# Fitting a minibinder to a greasy patch on a bacterial methyltransferase

An oily protein surface offers plenty to bury but few directional bonds to hold a partner in place. This site on the bacterial putative S-adenosylmethionine-dependent methyltransferase MSMEI_2290 spreads its hydrophobic side chains over helices, strands and loops, with a histidine and several arginines among them.

Our binder is a 63-residue helical miniprotein. Every structure and binding effect described here is predicted by computation, not measured.

Target sequence: MANPYMLDTETRALESGGTSTGPAYLMAVRALNDYGKTGGLLVDVGCGKGKLWSHVSGMFSDYIGADVIRYDGYPDSLKFVKVDLDTGGVQLPSDHADTVASLETIEHLENPRSFVRELVRLAKPGGVVLVTTPNQQSVISLLCLHLRGHYRFFKEGPGHYPAHITALLELDLRRIAQECGLVDVKIYYSNLIQIPRTVRRLPGIFRGRLFSDNIAVIGRKPAPA

Starting binder: HFSYAQAYAELELMLRILNAEADKLLAGTSSEERRKKIRDAVDELKQALIREYEEVVRRRAAQ

Computed backbone of the complex, before any changes:
């Protein structure tokens, strides 16, 4: 019998279904615009079905999606490269992309530092690296932690554990970004929180650590002096 | 070890934090339309917190 609590990276990707949430995409767009470095080649690591491109195609001239599997529904018009399951390496050269983005992927991985180092490898000197993940510090998530012993997005079930194995806080993301060599690091929070058992979302004025479902870290790969 | 009193105290703490943040937002908002949206959204979030607490209590009572 397969043990549902012992999954590899490819199995975790299949359990997720290859789709990120809408608020994460909108947060990524805002972060990229506010950070002010767009254009050129975007490499989307953990691309799923390539949905990010539909939100950012006006900001970049080219796109390559990278994932451990090519999901059904990934657009034939978009370039795709495979992530090496054995090494975790994206099959693209170093210093290749103007922007490297990875949305709602790092929480599936056993080694978030190794993952971010790979994203930095792919970025050109002066290029941008963007990472998003669920925010574990919202009031709902904190209550879950206190009462149930787990973060809101790390409960057992579809789209959560065992697909979600790595919880990262704002401080963790800042530390990882700095340790991997990124500079001018900024944090963003998603516009919306989905209120459980409703379709209603909070107004954008509720962005932040206590309200948002998603957090982003964005930074720049230094250029040689 | 689970304690109903502690669980309620933790819910109350989260509700107090939410109320404090909501007060900050309302203090910075003069539009009646936006103030109503803020109050409505806060009320729905409070209900979400209460539902999380109630589910925990319900599951413990079923054990």
């Amino acid at each position: 019998m397969a043990n549902p609590y012992m999954l590899d990276t490819e199995t975790r990707a299949l359990e997720s279904g290859g789709t990120s949430t809408g608020p994460a995409y909108l947060m990524a767009v805002r972060a990229l615009n506010d950070y002010g470095k767009t254009g050129g080649l975007l490499v989307d690591v953990g691309c799923g079905k390539g949905k990010l491109w539909s939100h950012v195609s006006g900001m970049f001239s080219d796109y390559i999606g990278a994932d451990v599997i090519r999901y059904d529904g990934y657009p034939d018009s978009l370039k795709f490269v495979k992530v090496d399951l054995d090494t975790g390496g994206v099959q693209l050269p170093s210093d290749h992309a103007d922007t490297v983005a990875s949305l709602e992927t790092i929480e599936h991985l056993e080694n978030p530092r190794s993952f971010v180092r790979e994203l930095v490898r792919l970025a050109k000197p002066g290029g941008v690296v963007l990472v998003t993940t669920p925010n574990q510090q919202s009031v709902i998530s904190l209550l879950c932690l206190h009462l149930r012993g787990h973060y809101r997005f790390f409960k057992e079930g579809p789209g959560h554990y065992p697909a979600h194995i790595t919880a990262l806080l704002e401080l963790d993301l800042r530390r990882i970004a700095q340790e991997c060599g990124l500079v001018d690091v900024k944090i963003y929070y998603s516009n919306l929180i989905q209120i459980p058992r409703t379709v209603r979302r909070l107004p954008g004025i509720f962005r932040g650590r206590l309200f948002s479902d998603n957090i982003a870290v964005i930074g720049r790969k230094p250029a040689p002096a | 070890h689970f304690s109903y009193a502690q669980a309620y105290a933790e819910l109350e703490l989260m509700l107090r934090i939410l109320n404090a943040e909501a007060d900050k937002l309302l203090a910075g908002t003069s539009s009646e339309e936006r103030r109503k949206k803020i109050r409505d959204a806060v009320d729905e979030l409070k209900q979400a917190l209460i539902r999380e607490y109630e589910e925990v209590v319900r599951r413990r009572a079923a054990q």

Substitutions are always in the binder. Each candidate is built from the best design so far, the parent sequence, and its changes carry forward only if it replaces that parent.

## 1. L18V

Binder Leu18 lies in helix 1, its contacts unknown because the starting design cannot be reliably placed. With L18V, predicted affinity rises sharply, and this becomes the parent sequence. Val18 only grazes target Val139, so the benefit may come from removing bulk and letting the helix settle.

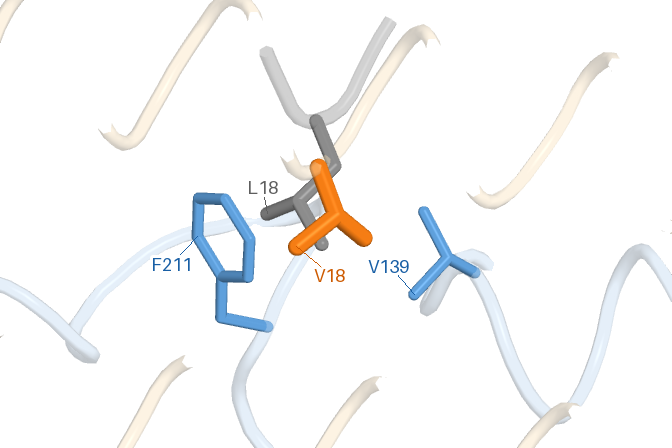
L18V near target Val139 and Phe211, with the old side chain gray, the new one orange and target residues blue. The close-ups each come from a single predicted structure, whose polar contacts are dashed; the description keeps to bonds found in a majority of the models.

## 2. A7K/E10A/V42G

In helix 1, Ala7 brushes target Leu147 and Glu10 rests on target His146; in helix 2, Val42 skims target Phe206. The variant is predicted to be much the stronger binder and becomes the parent sequence.

Lys7 now lies against target Leu147, while Ala10 and Gly42 keep their predecessors' contacts. Binder Phe2, Ile17 and Ala22 pick up target His146, Leu210 and Phe206, respectively. The binder may sit more snugly, though no single substitution can take the credit.

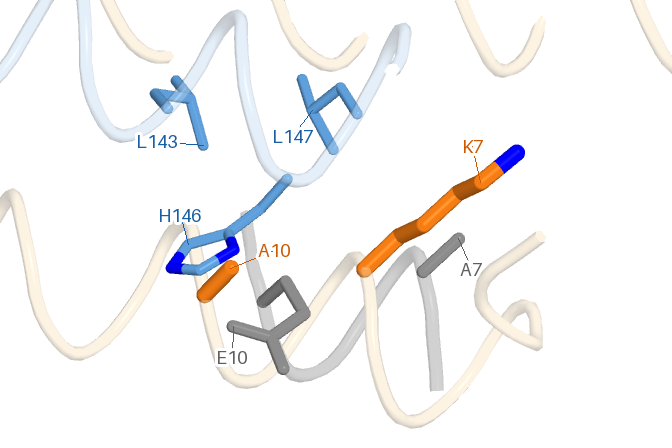
E10A and A7K beside target Leu143, His146 and Leu147.

## 3. K7E/A10R/E44S

Binder Lys7 and Ala10 meet target Leu147 and His146, while Glu44 in helix 2 forms a salt bridge with target Arg200 and touches target Leu202. The computed verdict is worsened binding. The packing survives, but Ser44 cannot make the salt bridge, a plausible cost that is inseparable here from the other changes.

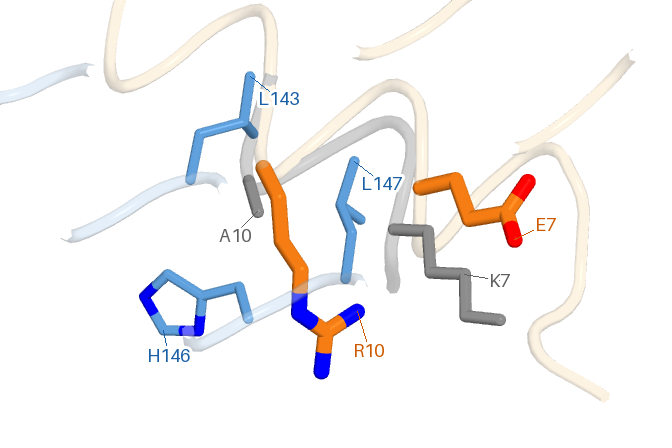
A10R and K7E with target Leu143, His146 and Leu147.

## 4. L49V

Binder Leu49, in helix 2, nestles against target Val139, Ile140 and Leu143. The predicted outcome of L49V is a large loss of binding. Valine, one carbon shorter, hardly reaches these residues, suggesting that hydrophobic character needs sufficient length here.

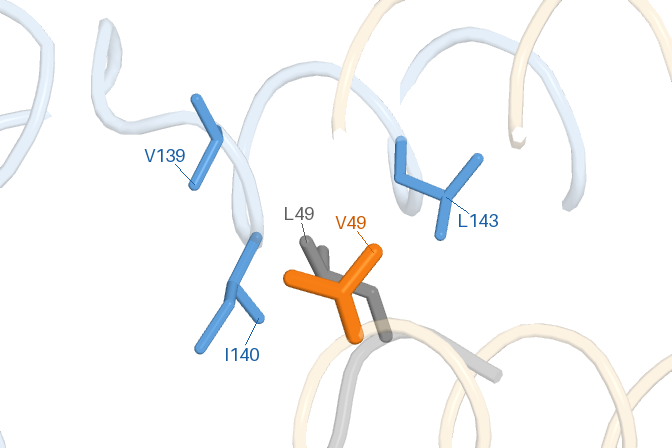
L49V facing target Val139, Ile140 and Leu143.

## 5. K7Y/L25Y/R51W

Binder Lys7 contacts target Leu147, Leu25 in helix 1 covers target Ile205 and Phe206, and Arg51 in helix 2 grazes target Ile195 and Arg197. With these three aromatics, modelled affinity falls.

Tyr7 adds target His146, Tyr25 keeps both partners and Trp51 leans on target Ile195. However, binder Phe2 and Ile17 lose target His146 and Leu210, so the added bulk may shift other contacts.

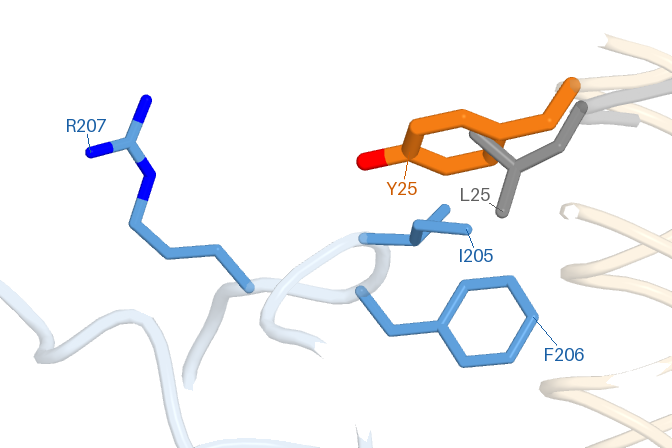
L25Y alongside target Ile205, Phe206 and Arg207.

## 6. I17V/A48I/E52K

Ile17 in helix 1 touches target Val139, Leu210 and Phe211. In helix 2, Ala48 meets target Ile195, and Glu52 rests on target Pro196 while forming salt bridges to target Arg148 and Arg197. This variant is expected to bind far more weakly than its parent.

Val17 keeps the same partners, but Ile48 moves to target Ile140, and Lys52 to target Ile140 and Cys144. Reversing a charge beside two arginines is a likely culprit, although it is not tested alone.

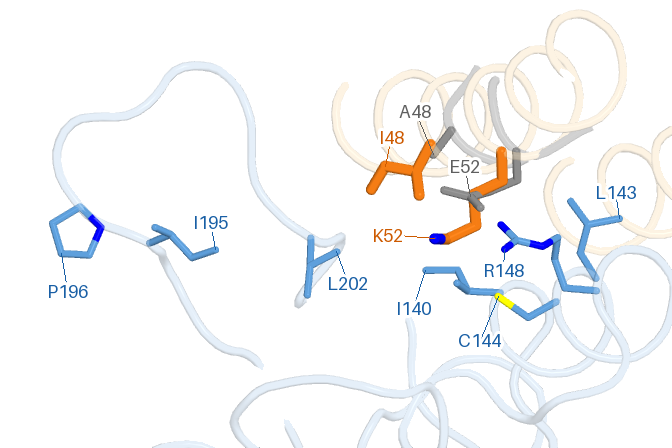
E52K and A48I among target residues including Ile140, Cys144, Arg148, Ile195 and Pro196.

## 7. L25S/E44D/Y53T

Binder Leu25 covers target Ile205 and Phe206, Glu44 engages target Arg200 and Leu202, and Tyr53 in helix 2 lies on target Leu147. The predicted verdict on binding: worsened. Ser25 has no consistent contact, Asp44 keeps the salt bridge but loses target Leu202, and Thr53 still reaches target Leu147. Together, the shorter side chains probably bury less oily surface.

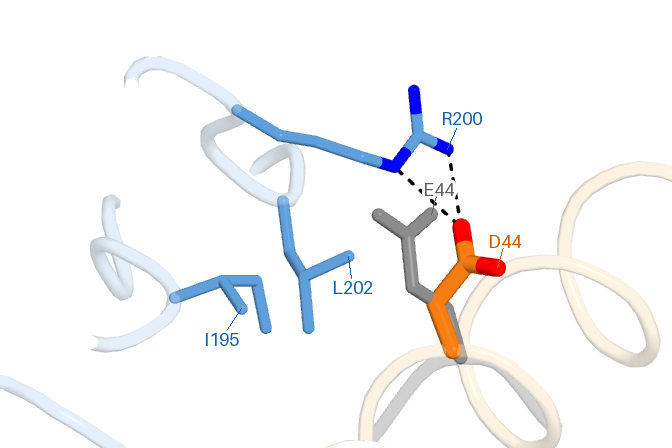
E44D near target Ile195, Arg200 and Leu202.

## 8. L49F

Phenylalanine replaces binder Leu49 against target Val139, Ile140 and Leu143. The computed outcome is a steep loss of binding. Phe49 touches all three, but binder Ile17, Leu45 and Ala48 lose target Leu210, Val139 and Ile195, respectively. The rigid ring may wedge the surfaces apart.

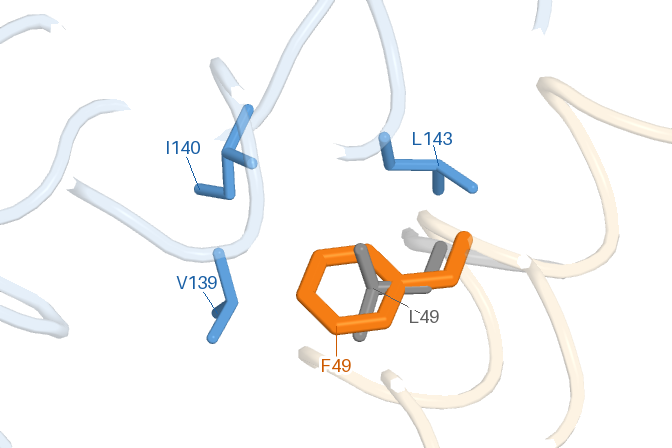
L49F with target Val139, Ile140 and Leu143.

## 9. V18Y

In the current parent sequence, Val18 sits against target Phe206. With V18Y, predicted affinity drops sharply. No reliable bound arrangement emerges, so the new contacts are unknown. Both leucine and tyrosine fare far worse than valine here, which suggests limited room.

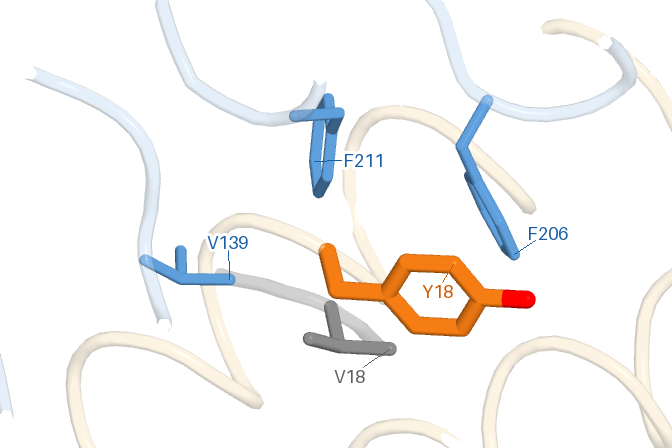
V18Y overlaid on the parent's pose, with target Val139, Phe206 and Phe211.

## 10. F2K/K7F

Phe2, in the binder's opening loop, rests on target His146, and Lys7 on target Leu147. The variant is modelled as neither stronger nor weaker, so the parent sequence stays. Lys2 hydrogen-bonds to the backbone of target His146, and Phe7 keeps target Leu147. These positions may be tolerant, or the effects may cancel.

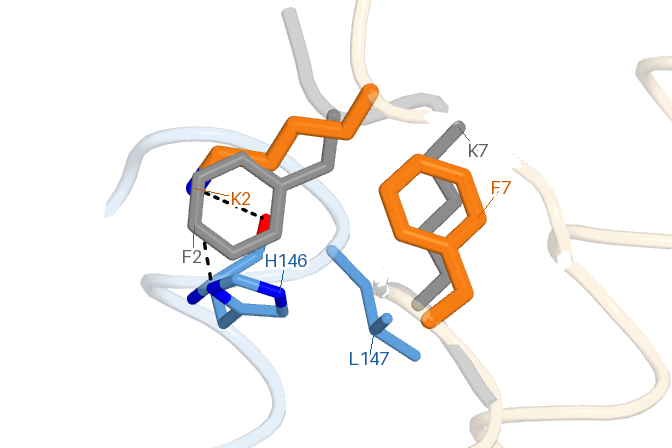
K7F and F2K beside target His146 and Leu147.

## 11. F2I/R59E

Binder Phe2 contacts target His146, while Arg59, late in helix 2, lies near target Arg148. The predicted verdict is improved binding, making this the parent sequence. Ile2 only brushes the histidine, but Glu59 forms a salt bridge with target Arg148. Turning repulsion into attraction is the likelier explanation, though neither substitution is isolated.

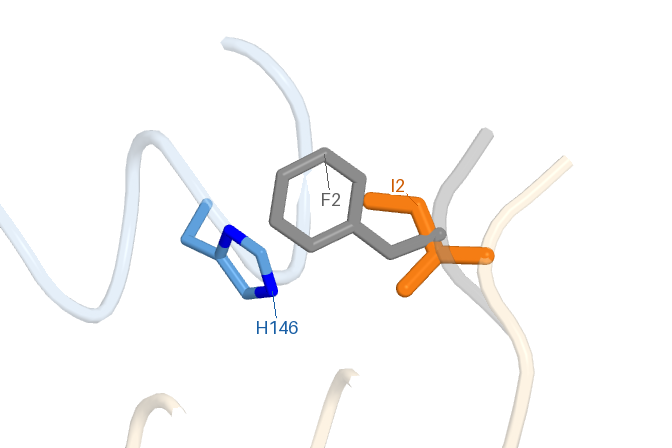
F2I next to target His146.

## 12. M14I/V56W

Met14 in helix 1 spans target Val139, Leu142 and Leu143; Val56 in helix 2 meets target Leu147 and Arg148. The expected outcome is a loss of binding.

Trp56 keeps both partners and adds a hydrogen bond to the backbone of target Leu147. Yet Ile14 misses target Leu142, and binder Leu11, Ile17 and Tyr53 each lose a contact. Either new shape could be disturbing the fit.

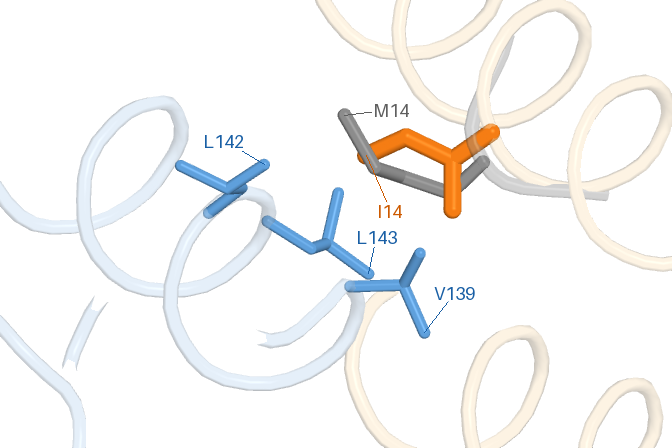
M14I facing target Val139, Leu142 and Leu143.

## 13. V56G

Binder Val56, against target Leu147 and Arg148, now changes alone. With V56G, computed affinity falls. Glycine scarcely contacts either residue, and its flexibility may also destabilize the helix.

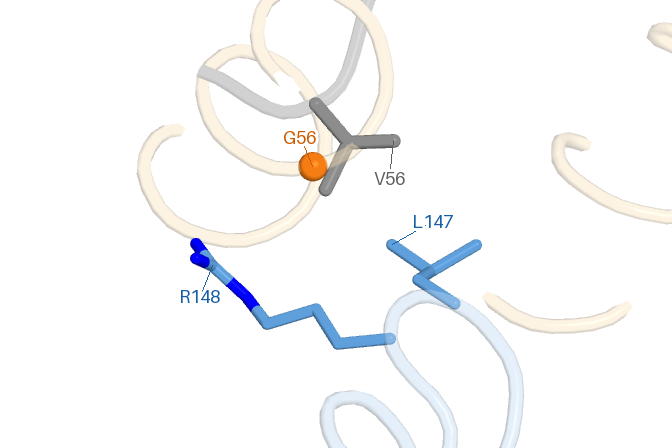
V56G near target Leu147 and Arg148.

## 14. M14W

Tryptophan takes the place of binder Met14 over target Val139, Leu142 and Leu143. This candidate is predicted to be a far weaker binder. Trp14 keeps those partners and adds target His146, but binder Leu11, Ile17 and Leu25 lose target Leu143, Val139 and Ile205, respectively. Flexible methionine probably fits where a broad ring displaces its neighbours.

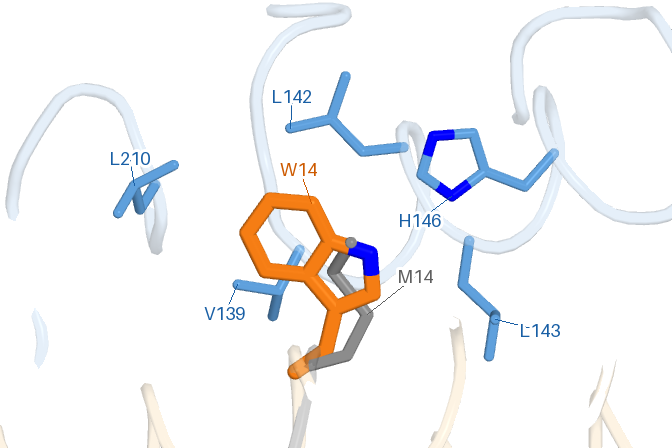
M14W among target Val139, Leu142, Leu143, His146 and Leu210.

## 15. E21F/K37R

Glu21 in helix 1 lies against target Phe206 and Phe211, and Lys37 in helix 2 skims target Ile205. The modelled verdict on binding: greatly worsened. Phe21 retains both partners, Arg37 makes no lasting contact, and binder Ala22 loses target Phe206. These modest changes do not explain so large a drop.

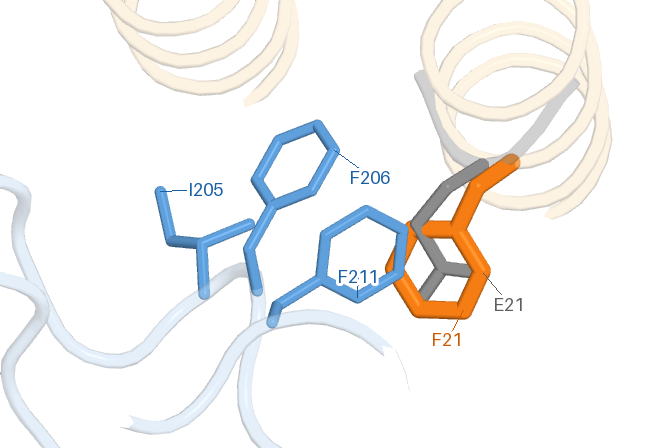
E21F beside target Ile205, Phe206 and Phe211.

## 16. L49Y

Binder Leu49, still on target Val139, Ile140 and Leu143, becomes tyrosine. The predicted outcome is a severe loss of binding. The binder can no longer be placed with confidence; a bulky ring with a polar hydroxyl presumably suits this oily cluster poorly.

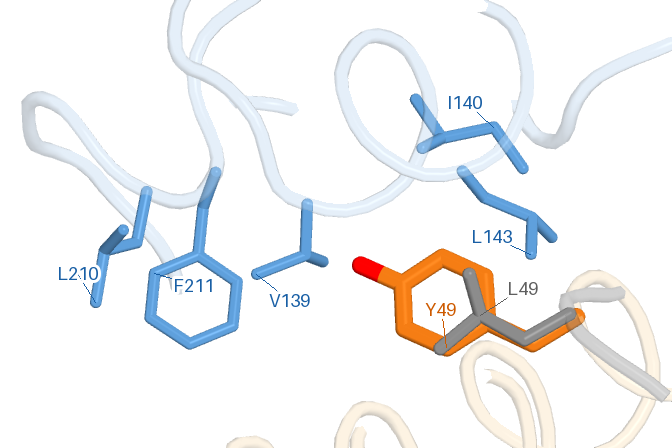
L49Y overlaid on the parent's pose, with target Val139, Ile140, Leu143, Leu210 and Phe211.

## What this target wants

The best design overall is candidate 11, carrying F2I/A7K/E10A/L18V/V42G/R59E. It has a confidently modelled interface and is predicted to bind far better than the start.

Final binder: HISYAQKYAALELMLRIVNAEADKLLAGTSSEERRKKIRDAGDELKQALIREYEEVVRERAAQ

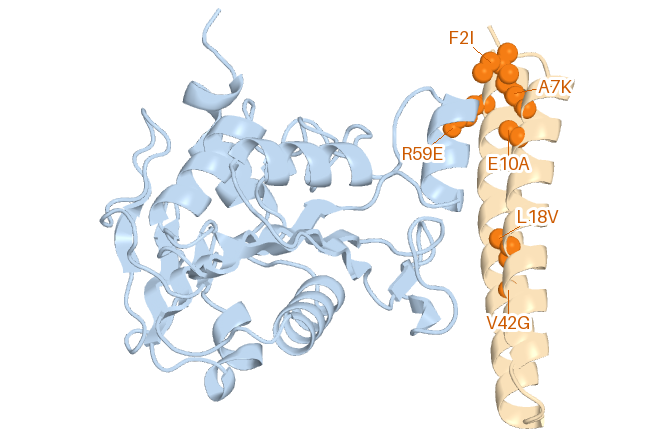
The final complex, with the target pale blue, the binder pale orange and side chains that differ from the start as orange spheres.

The predictions favor a hydrophobic face with carefully sized side chains. Binder Leu11, Met14, Ile17, Leu45 and Leu49 cover the target helix around Val139 and Leu143. Leucine at 49 has the clearest support, far outperforming valine, phenylalanine and tyrosine, and flexible methionine is preferred at 14. Near target Phe206, the models favor compact Val18 and, less certainly, keeping Glu21 and Leu25. Against target Leu147, Val56 does better than glycine.

Around that face, the predictions favor acidic partners for the arginines: binder Glu44, Glu52 and Glu59 pair with target Arg200, Arg197 and Arg148, though each is varied only alongside other substitutions. They argue against positive charge facing those arginines, against trimming side chains at 49 or 56, and especially against aromatic bulk at binder positions 14, 18 and 49.